Q: What surface of the target does the binder cover?

A: The target is the ribonuclease VapC from Ferroacidibacillus organovorans. The binder, a nanobody, covers a patch of helices and adjoining loops, where hydrophobic side chains lie among charged and polar ones. Every structure and effect here comes from computed models of the interface, and none is measured.

Q: The target sequence is: MKILLDTNVILRFILKDHDTMSPAARDLISKAASGEVQLLLDSVIIAECCFVLSGRVYAFSKSDIASVISKMITLKGIIVDDARRINDALELFSKHNVDFADAYLAAAAKIEDLFIASFDRDFSKLGVSVYGL

The starting nanobody, numbered sequentially rather than by an antibody scheme, is: QVQLQESGGGLVQAGGSLRLTCALSERNDDIATLGWFRQPPGKEREFVASLNLFFDIIHYTDSVKGRFTISRDNAENTLYLQMNSLKTEDTAVYYCAASKILLGSRLEVYAYWGQGTQVTVSS

Modelled complex:
């Protein structure tokens, strides 16, 4: 059985901040860990989790966030579209002053040997080629 | 309601070793992260190490990497901190702590604390 995974399920799983939804989220992720279910996790959902958890409200360390997400996508029932790109993006996210979306773009540019069109000079610090604007 | 009790502190000479033990009073499936913190004399409580119980993710503060090892005995519901190559700077009250949150390097996320055990490292 394949199920799309949304951001709030991941947040309830990580934060344990709701009396009913958090136990339900943890049970669902445990079923994915055992291979009982397949959870489809899109990169956009990962980006939103990183943004919310590292933002002003929660202010978790980016290294902690990256470690948990990197382990979560290794679970046999968690299906992602590009594990290498996501892991490379998590590494950049944890070590540089960039959000996950920029890290994901930089990871793609490195893997595909592509230019990035951006007004942000910080992309060159990530070791990627910037298209002249 | 989980309660935590540290033991294994004491006086040790620099270069020595100690193993701290934290007994948890009962299993609590909501607990996701266990940690060790310390409070040096005249300073605020600071992070030492954490263990994420769901993924077995371990973090250490930089000053203890390679010298300290956090571990857990699942059957005994016990957390350990093996402290090797101790330095006088390691002198502190050591606390074990527990959190429901899977992200555990920040003091503010820990809801359950032990009473602390004194570690004194003499030169």
């Amino acid at each position: 059985m394949k199920i799309l995974l949304d951001t709030n399920v991941i947040l309830r799983f990580i934060l344990k901040d709701h009396d009913t939804m958090s136990p339900a989220a943890r049970d669902l992720i445990s079923k994915a860990a055992s291979g009982e279910v397949q959870l489809l996790l899109d990169s956009v959902i990962i980006a939103e989790c990183c943004f919310v958890l590292s933002g002003r409200v929660y202010a978790f360390s980016k290294s902690d966030i990256a470690s948990v997400i990197s382990k979560m996508i290794t679970l046999k029932g968690i299906i992602v579209d590009d594990a290498r790109r996501i892991n490379d993006a998590l590494e950049l996210f944890s070590k540089h002053n960039v959000d996950f979306a920029d890290a994901y773009l930089a990871a793609a540019a490195k893997i595909e040997d592509l230019f990035i069109a951006s007004f942000d000079r910080d992309f060159s610090k990530l070791g990627v080629s910037v298209y002249g604007l | 309601q989980v309660q935590l009790q540290e033991s294994g502190g004491g006086l040790v000479q620099a270069g020595g070793s100690l193993r701290l033990t934290c007994a948890l009073s009962e299993r609590n499936d909501d607990i996701a992260t266990l940690g060790w913190f310390r409070q040096p004399p005249g300073k605020e409580r600071e992070f030492v190490a954490s263990l994420n119980l769901f993924f077995d993710i371990i973090h250490y503060t930089d000053s203890v990497k390679g010298r300290f090892t956090i571990s857990r005995d699942n059957a005994e519901n016990t957390l350990y901190l093996q402290m090797n190559s101790l330095k006088t700077e390691d002198t502190a009250v050591y606390y074990c702590a527990a959190s429901k949150i899977l992200l555990g390097s920040r003091l503010e996320v820990y809801a359950y604390w032990g009473q602390g055990t004194q570690v004194t490292v003499s030169s």

The first step is Ile101Thr+Gly104Ser, in CDR3. Ile101 rests against the target's Leu15 and Phe60, while Gly104 grazes its Asp64. What happens?

A: Predicted binding is about level with the parent, the best design so far, so the edits are dropped. Thr101 keeps Leu15 and hydrogen-bonds to the target's Ile14 backbone, leaving Phe60 to the binder's Arg106. The Ser104 backbone bonds to Asp64, but the binder's His59 loses that residue. Gains and losses probably cancel.

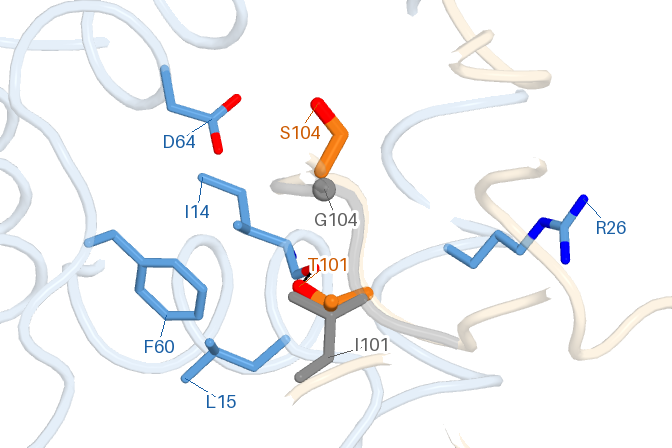
Ile101Thr+Gly104Ser near the target's Ile14, Leu15, Phe60 and Asp64, with old side chains gray, new ones orange and target residues blue. Here and below, any dashes link polar atoms that lie close in one sampled model; the discussion ignores those that don't recur across predictions.

Q: What about Ala32Asn+Lys100Arg? Ala32, in CDR1, brushes the target's Arg26. Lys100, in CDR3, lies against its Lys16 and makes a backbone hydrogen bond with Arg26.

A: This is a poorer predicted binder, and the parent stays. Asn32 bonds to Arg26, but the binder's positions 30 and 100 lose their backbone bonds to it. The exchange may be unfavorable, though neither edit can be blamed alone.

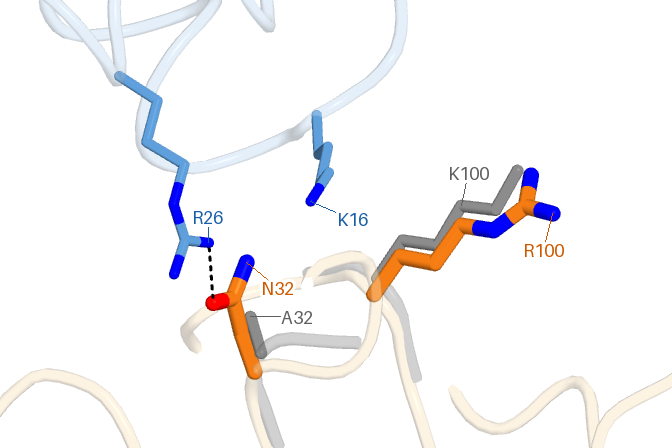
Ala32Asn+Lys100Arg beside the target's Lys16 and Arg26.

Q: And Lys100Arg+Ile101Thr, replacing the neighbors that touch the target's Lys16, Arg26, Leu15 and Phe60?

A: Expected affinity hardly moves, so neither is kept. Arg100 preserves the lysine's contacts and Thr101 holds Leu15. The binder's Arg106 again takes over Phe60, which may compensate for the smaller side chain.

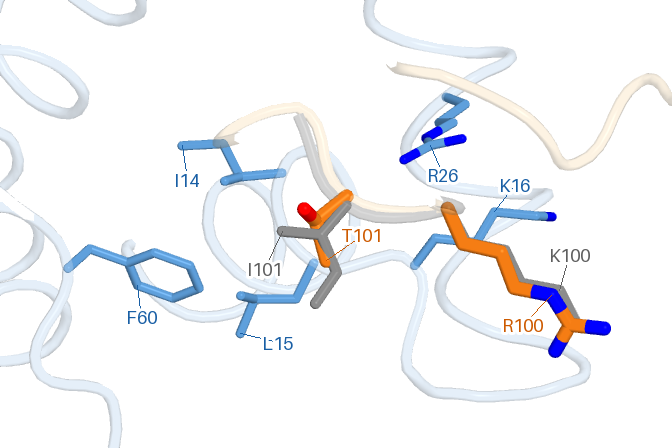
Lys100Arg+Ile101Thr with the target's Leu15, Lys16, Arg26 and Phe60.

Q: Phe55, in CDR2, nestles among the target's Phe13, Val68, Lys71, Met72 and Leu75. What does Phe55Tyr do?

A: It is predicted to diminish binding sharply and is discarded. No reliable bound arrangement emerges. Tyrosine adds only a hydroxyl, so this largely hydrophobic pocket probably lacks either room or a hydrogen-bond partner for it.

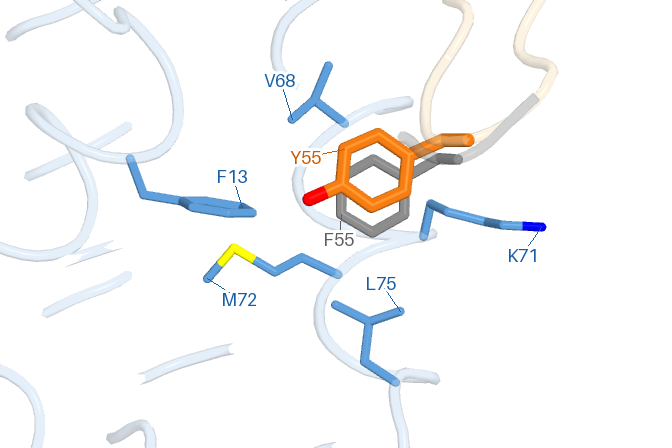
Phe55Tyr among the target's Phe13, Val68, Lys71, Met72 and Leu75.

Q: Next is Ala32Val+Leu102Ser+Ser105Gly+Val109Tyr. Ala32 skims the target's Arg26. In CDR3, Leu102 contacts its Phe13 and Ile14, pairing backbones with the latter, Ser105 hydrogen-bonds to Asp64, and Val109 touches Phe60.

A: The variant underperforms badly in silico, leaving the parent in place. Its position on the target is uncertain. Losing the leucine's hydrophobic bulk and the serine's hydroxyl could both matter, but the edits cannot be separated.

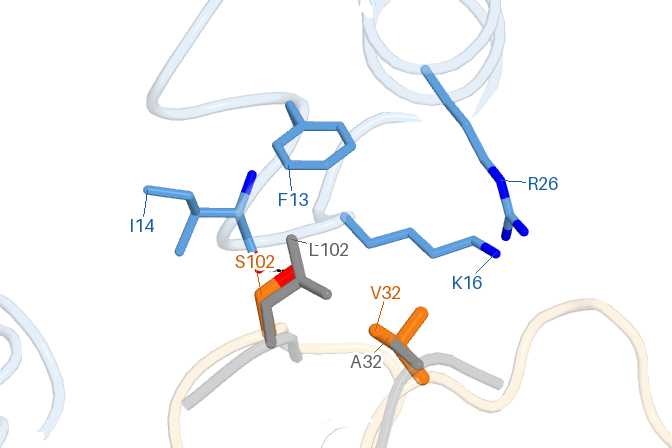
Leu102Ser and Ala32Val near the target's Phe13, Ile14, Lys16 and Arg26.

Q: Ala32Gly+Ile101Ser shrinks the residue near the target's Arg26 and the one against its Leu15 and Phe60. How does it fare?

A: It is a comparable predicted binder and is not adopted. Gly32 remains peripheral. Ser101 keeps Leu15 and bonds to the Ile14 backbone, while the binder's Arg106 covers Phe60. Position 101 apparently does not need a large hydrophobic side chain.

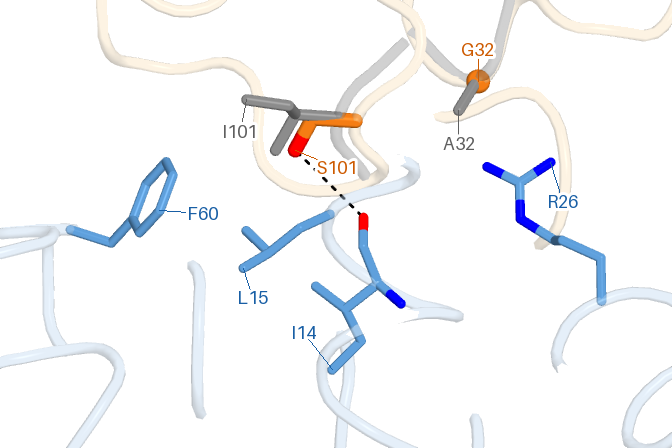
Ala32Gly+Ile101Ser with the target's Ile14, Leu15, Arg26 and Phe60.

Q: What of Thr33Val+Lys100Arg+Ile101Thr+Gly104Ser? Thr33, in CDR1, has no consistent target contact. Lys100 meets the target's Lys16 and Arg26, Ile101 its Leu15 and Phe60, and Gly104 just reaches Asp64.

A: Together they are expected to enhance affinity, and this becomes the parent. Ser104 bonds to Asp64 through both backbone and side chain, while the binder's His59 gives up its bond there. Thr101 bonds to the Leu15 backbone, Arg100 keeps the old contacts, and the binder's Arg106 gains Phe60. Val33 stays off the target, though it might influence loop shape. The added hydrogen bonds may help, but no single edit can take the credit.

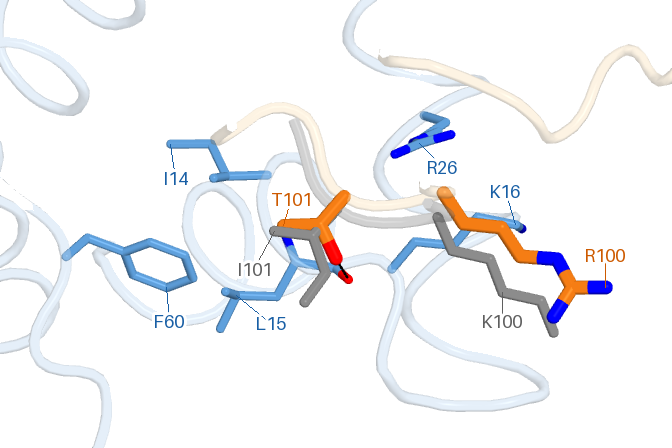
Lys100Arg and Ile101Thr beside the target's Ile14, Leu15, Lys16, Arg26 and Phe60.

Q: Leu103, in CDR3, is surrounded by the target's Ile14, Leu53, Phe60, Asp64, Ile65 and Val68, and Val109 leans on Phe60. What follows from Leu103Ile+Val109Leu?

A: The result is expected to be a much weaker binder, so it is set aside. Leu109 still touches Phe60, but Ile103 no longer reaches Leu53, and the binder's Ser104 and Ser105 lose their backbone bonds to Asp64. Isoleucine branches closer to the backbone, so it may fill the pocket less deeply and displace the loop. A contribution from Leu109 cannot be excluded.

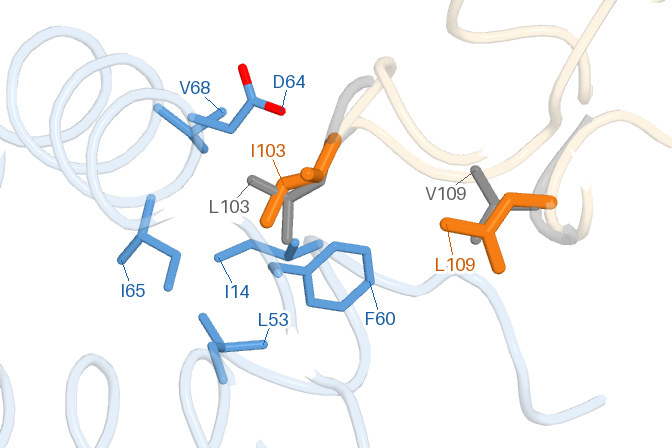
Leu103Ile+Val109Leu with the target's Ile14, Leu53, Phe60, Asp64, Ile65 and Val68.

Q: And Ala32Asn alone, where the alanine lightly touches the target's Arg26?

A: Predicted binding is essentially unchanged, and Ala32 stays. Asn32 only skims Lys16 and Arg26, and the binder's Arg100 slips off Lys16. Since this parent already has Arg100, the earlier setback with that pair seems to depend on the surrounding residues.

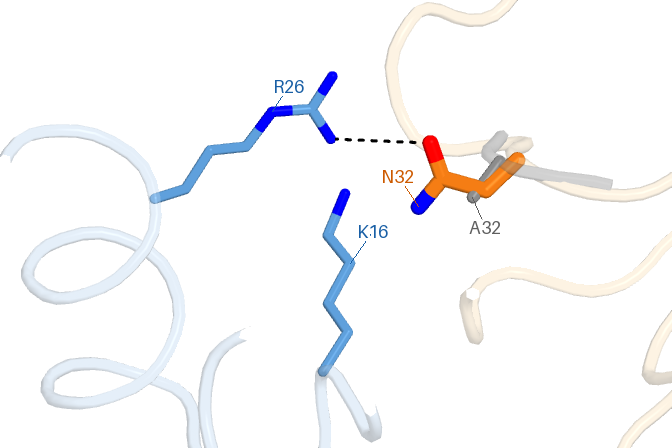
Ala32Asn near the target's Lys16 and Arg26.

Q: Val109 sits against the target's Phe60. What does Val109Arg bring?

A: It is predicted to boost binding and is carried forward. Arg109 contacts both Tyr58 and Phe60, although the binder's Arg106 loses its bond to the Tyr58 backbone. Arginine's length and flat, charged tip suit aromatic rings, which plausibly explains the gain.

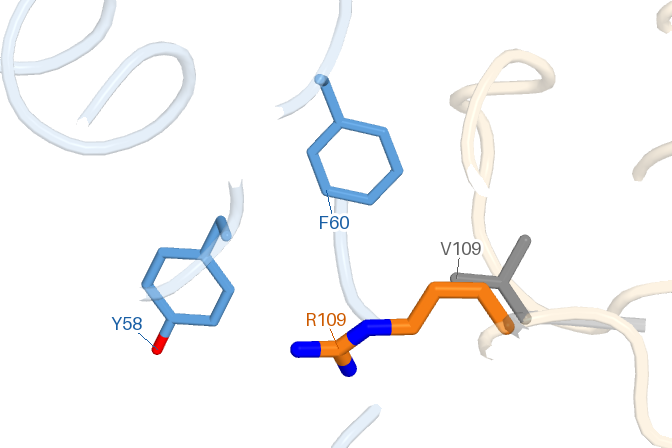
Val109Arg beside the target's Tyr58 and Phe60.

Q: Now Phe54Leu+Ser99Thr. Phe54, in CDR2, rests on the target's Phe13, while Ser99, in CDR3, makes no lasting contact.

A: The pair outperforms the parent in silico and replaces it. Leu54 only grazes Phe13, and Thr99 stays clear of the target, so the contacts do not explain the improvement or show which edit matters.

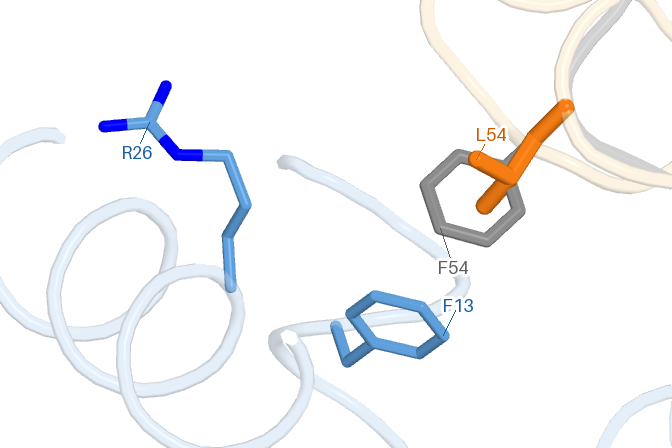
Phe54Leu with the target's Phe13 and Arg26.

Q: Ser105 now hydrogen-bonds to the target's Asp64 and to the backbone of its Ser61. What about Ser105Arg?

A: That is expected to reduce affinity greatly, so serine stays. The models give no dependable placement. Arginine beside an aspartate might suggest a salt bridge, but this spot probably needs a small side chain that bonds at short range.

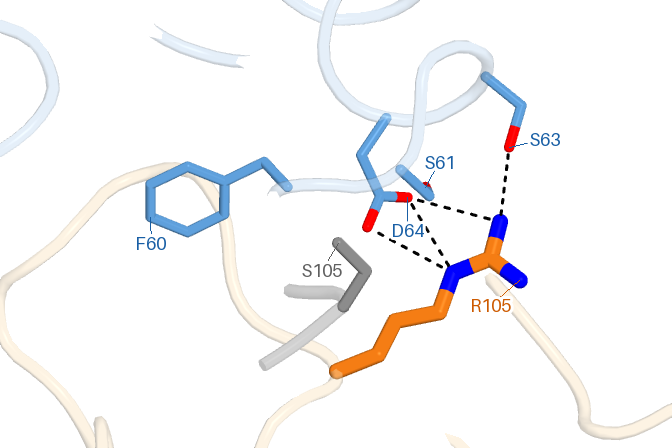
Ser105Arg near the target's Phe60, Ser61, Ser63 and Asp64.

Q: Leu103Asp+Arg109Gln changes the leucine in the pocket by the target's Ile14, Leu53 and Phe60, and the arginine on its Tyr58 and Phe60. What is the outcome?

A: It is a far poorer predicted binder, with no trustworthy pose, and is dropped. Burying a negative charge among hydrophobic residues, close to the target's Asp64, is likely costly. Gln109 may also sacrifice aromatic contacts.

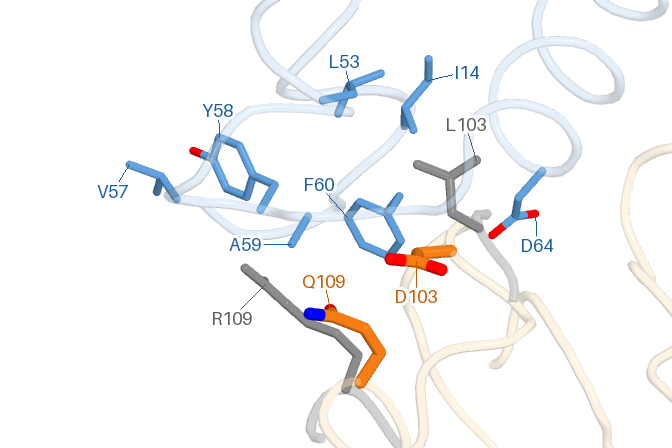
Leu103Asp+Arg109Gln laid onto the parent's pose, with the target's Ile14, Leu53, Tyr58, Phe60 and Asp64.

Q: Consider Phe55His+Leu102Met+Leu103Met+Arg109Pro. Phe55 contacts the target's Val68, Lys71, Met72 and Leu75, Leu102 its Phe13 and Ile14, Leu103 the pocket reaching Leu53, and Arg109 its Tyr58 and Phe60.

A: Binding is predicted to diminish steeply, and the parent is retained. The complex cannot be modelled with confidence. Histidine is more polar than phenylalanine, methionine more flexible than leucine, and proline constrains the backbone, so any of them could contribute.

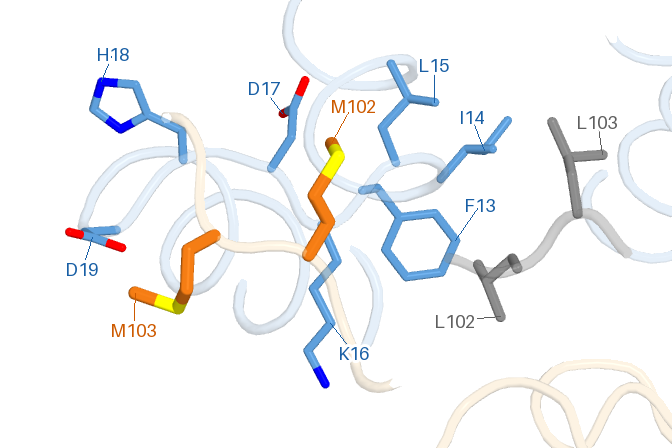
Leu102Met and Leu103Met laid onto the parent's pose, near the target's Phe13, Ile14, Leu15 and Lys16.

Q: The binder's Asp29, in CDR1, only brushes the target's Lys16. What does Asp29Glu change?

A: The variant performs much like the parent in silico and is not kept. Glu29 has the same charge and the same glancing contact, so extra length seems to offer nothing here.

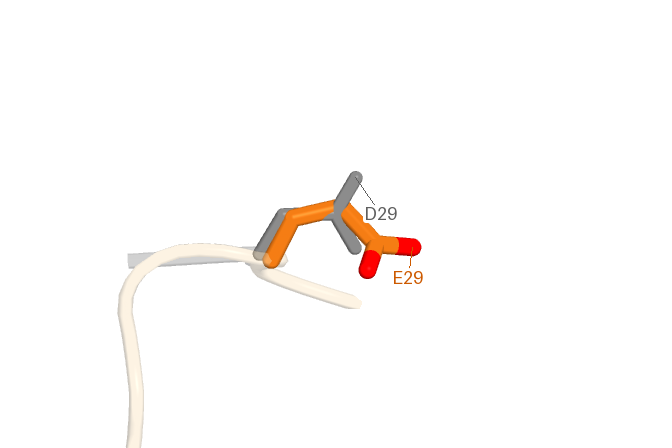
Asp29Glu, with no target residue close enough to be drawn.

Q: Which design is best overall?

A: The one carrying Thr33Val+Phe54Leu+Ser99Thr+Lys100Arg+Ile101Thr+Gly104Ser+Val109Arg. It is expected to be a much stronger binder than the start, and its interface is modelled with confidence.

Its sequence is: QVQLQESGGGLVQAGGSLRLTCALSERNDDIAVLGWFRQPPGKEREFVASLNLLFDIIHYTDSVKGRFTISRDNAENTLYLQMNSLKTEDTAVYYCAATRTLLSSRLERYAYWGQGTQVTVSS

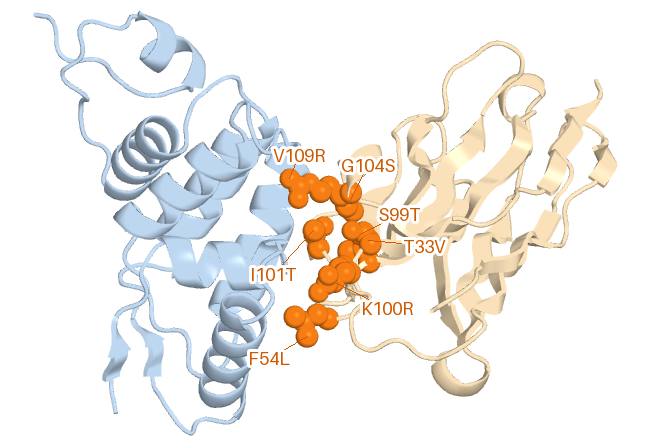
The final complex, with the target pale blue, the binder pale orange and the side chains that differ from the start as orange spheres.

Q: So what does this target want from a binder?

A: The predictions favor a hydrophobic center: the binder's Phe55 by the target's Val68, Met72 and Leu75, Leu103 reaching Leu53, and Leu102 against Phe13 and Ile14. Small hydroxyl side chains at binder positions 104 and 105 suit the target's Asp64. Arginine at 109 suits its Tyr58 and Phe60, with the binder's Arg106 alongside. The binder's Ile57 on the target's Val68 and Asp30 paired with its Lys16 persist throughout, though neither is tested by an edit.

Binder positions 29, 32 and 101 appear more tolerant. The predictions disfavor an added hydroxyl at 55 and a long, charged side chain at 105. On the less direct evidence of combined edits, they also argue against reshaping or charging Leu103 and replacing Leu102.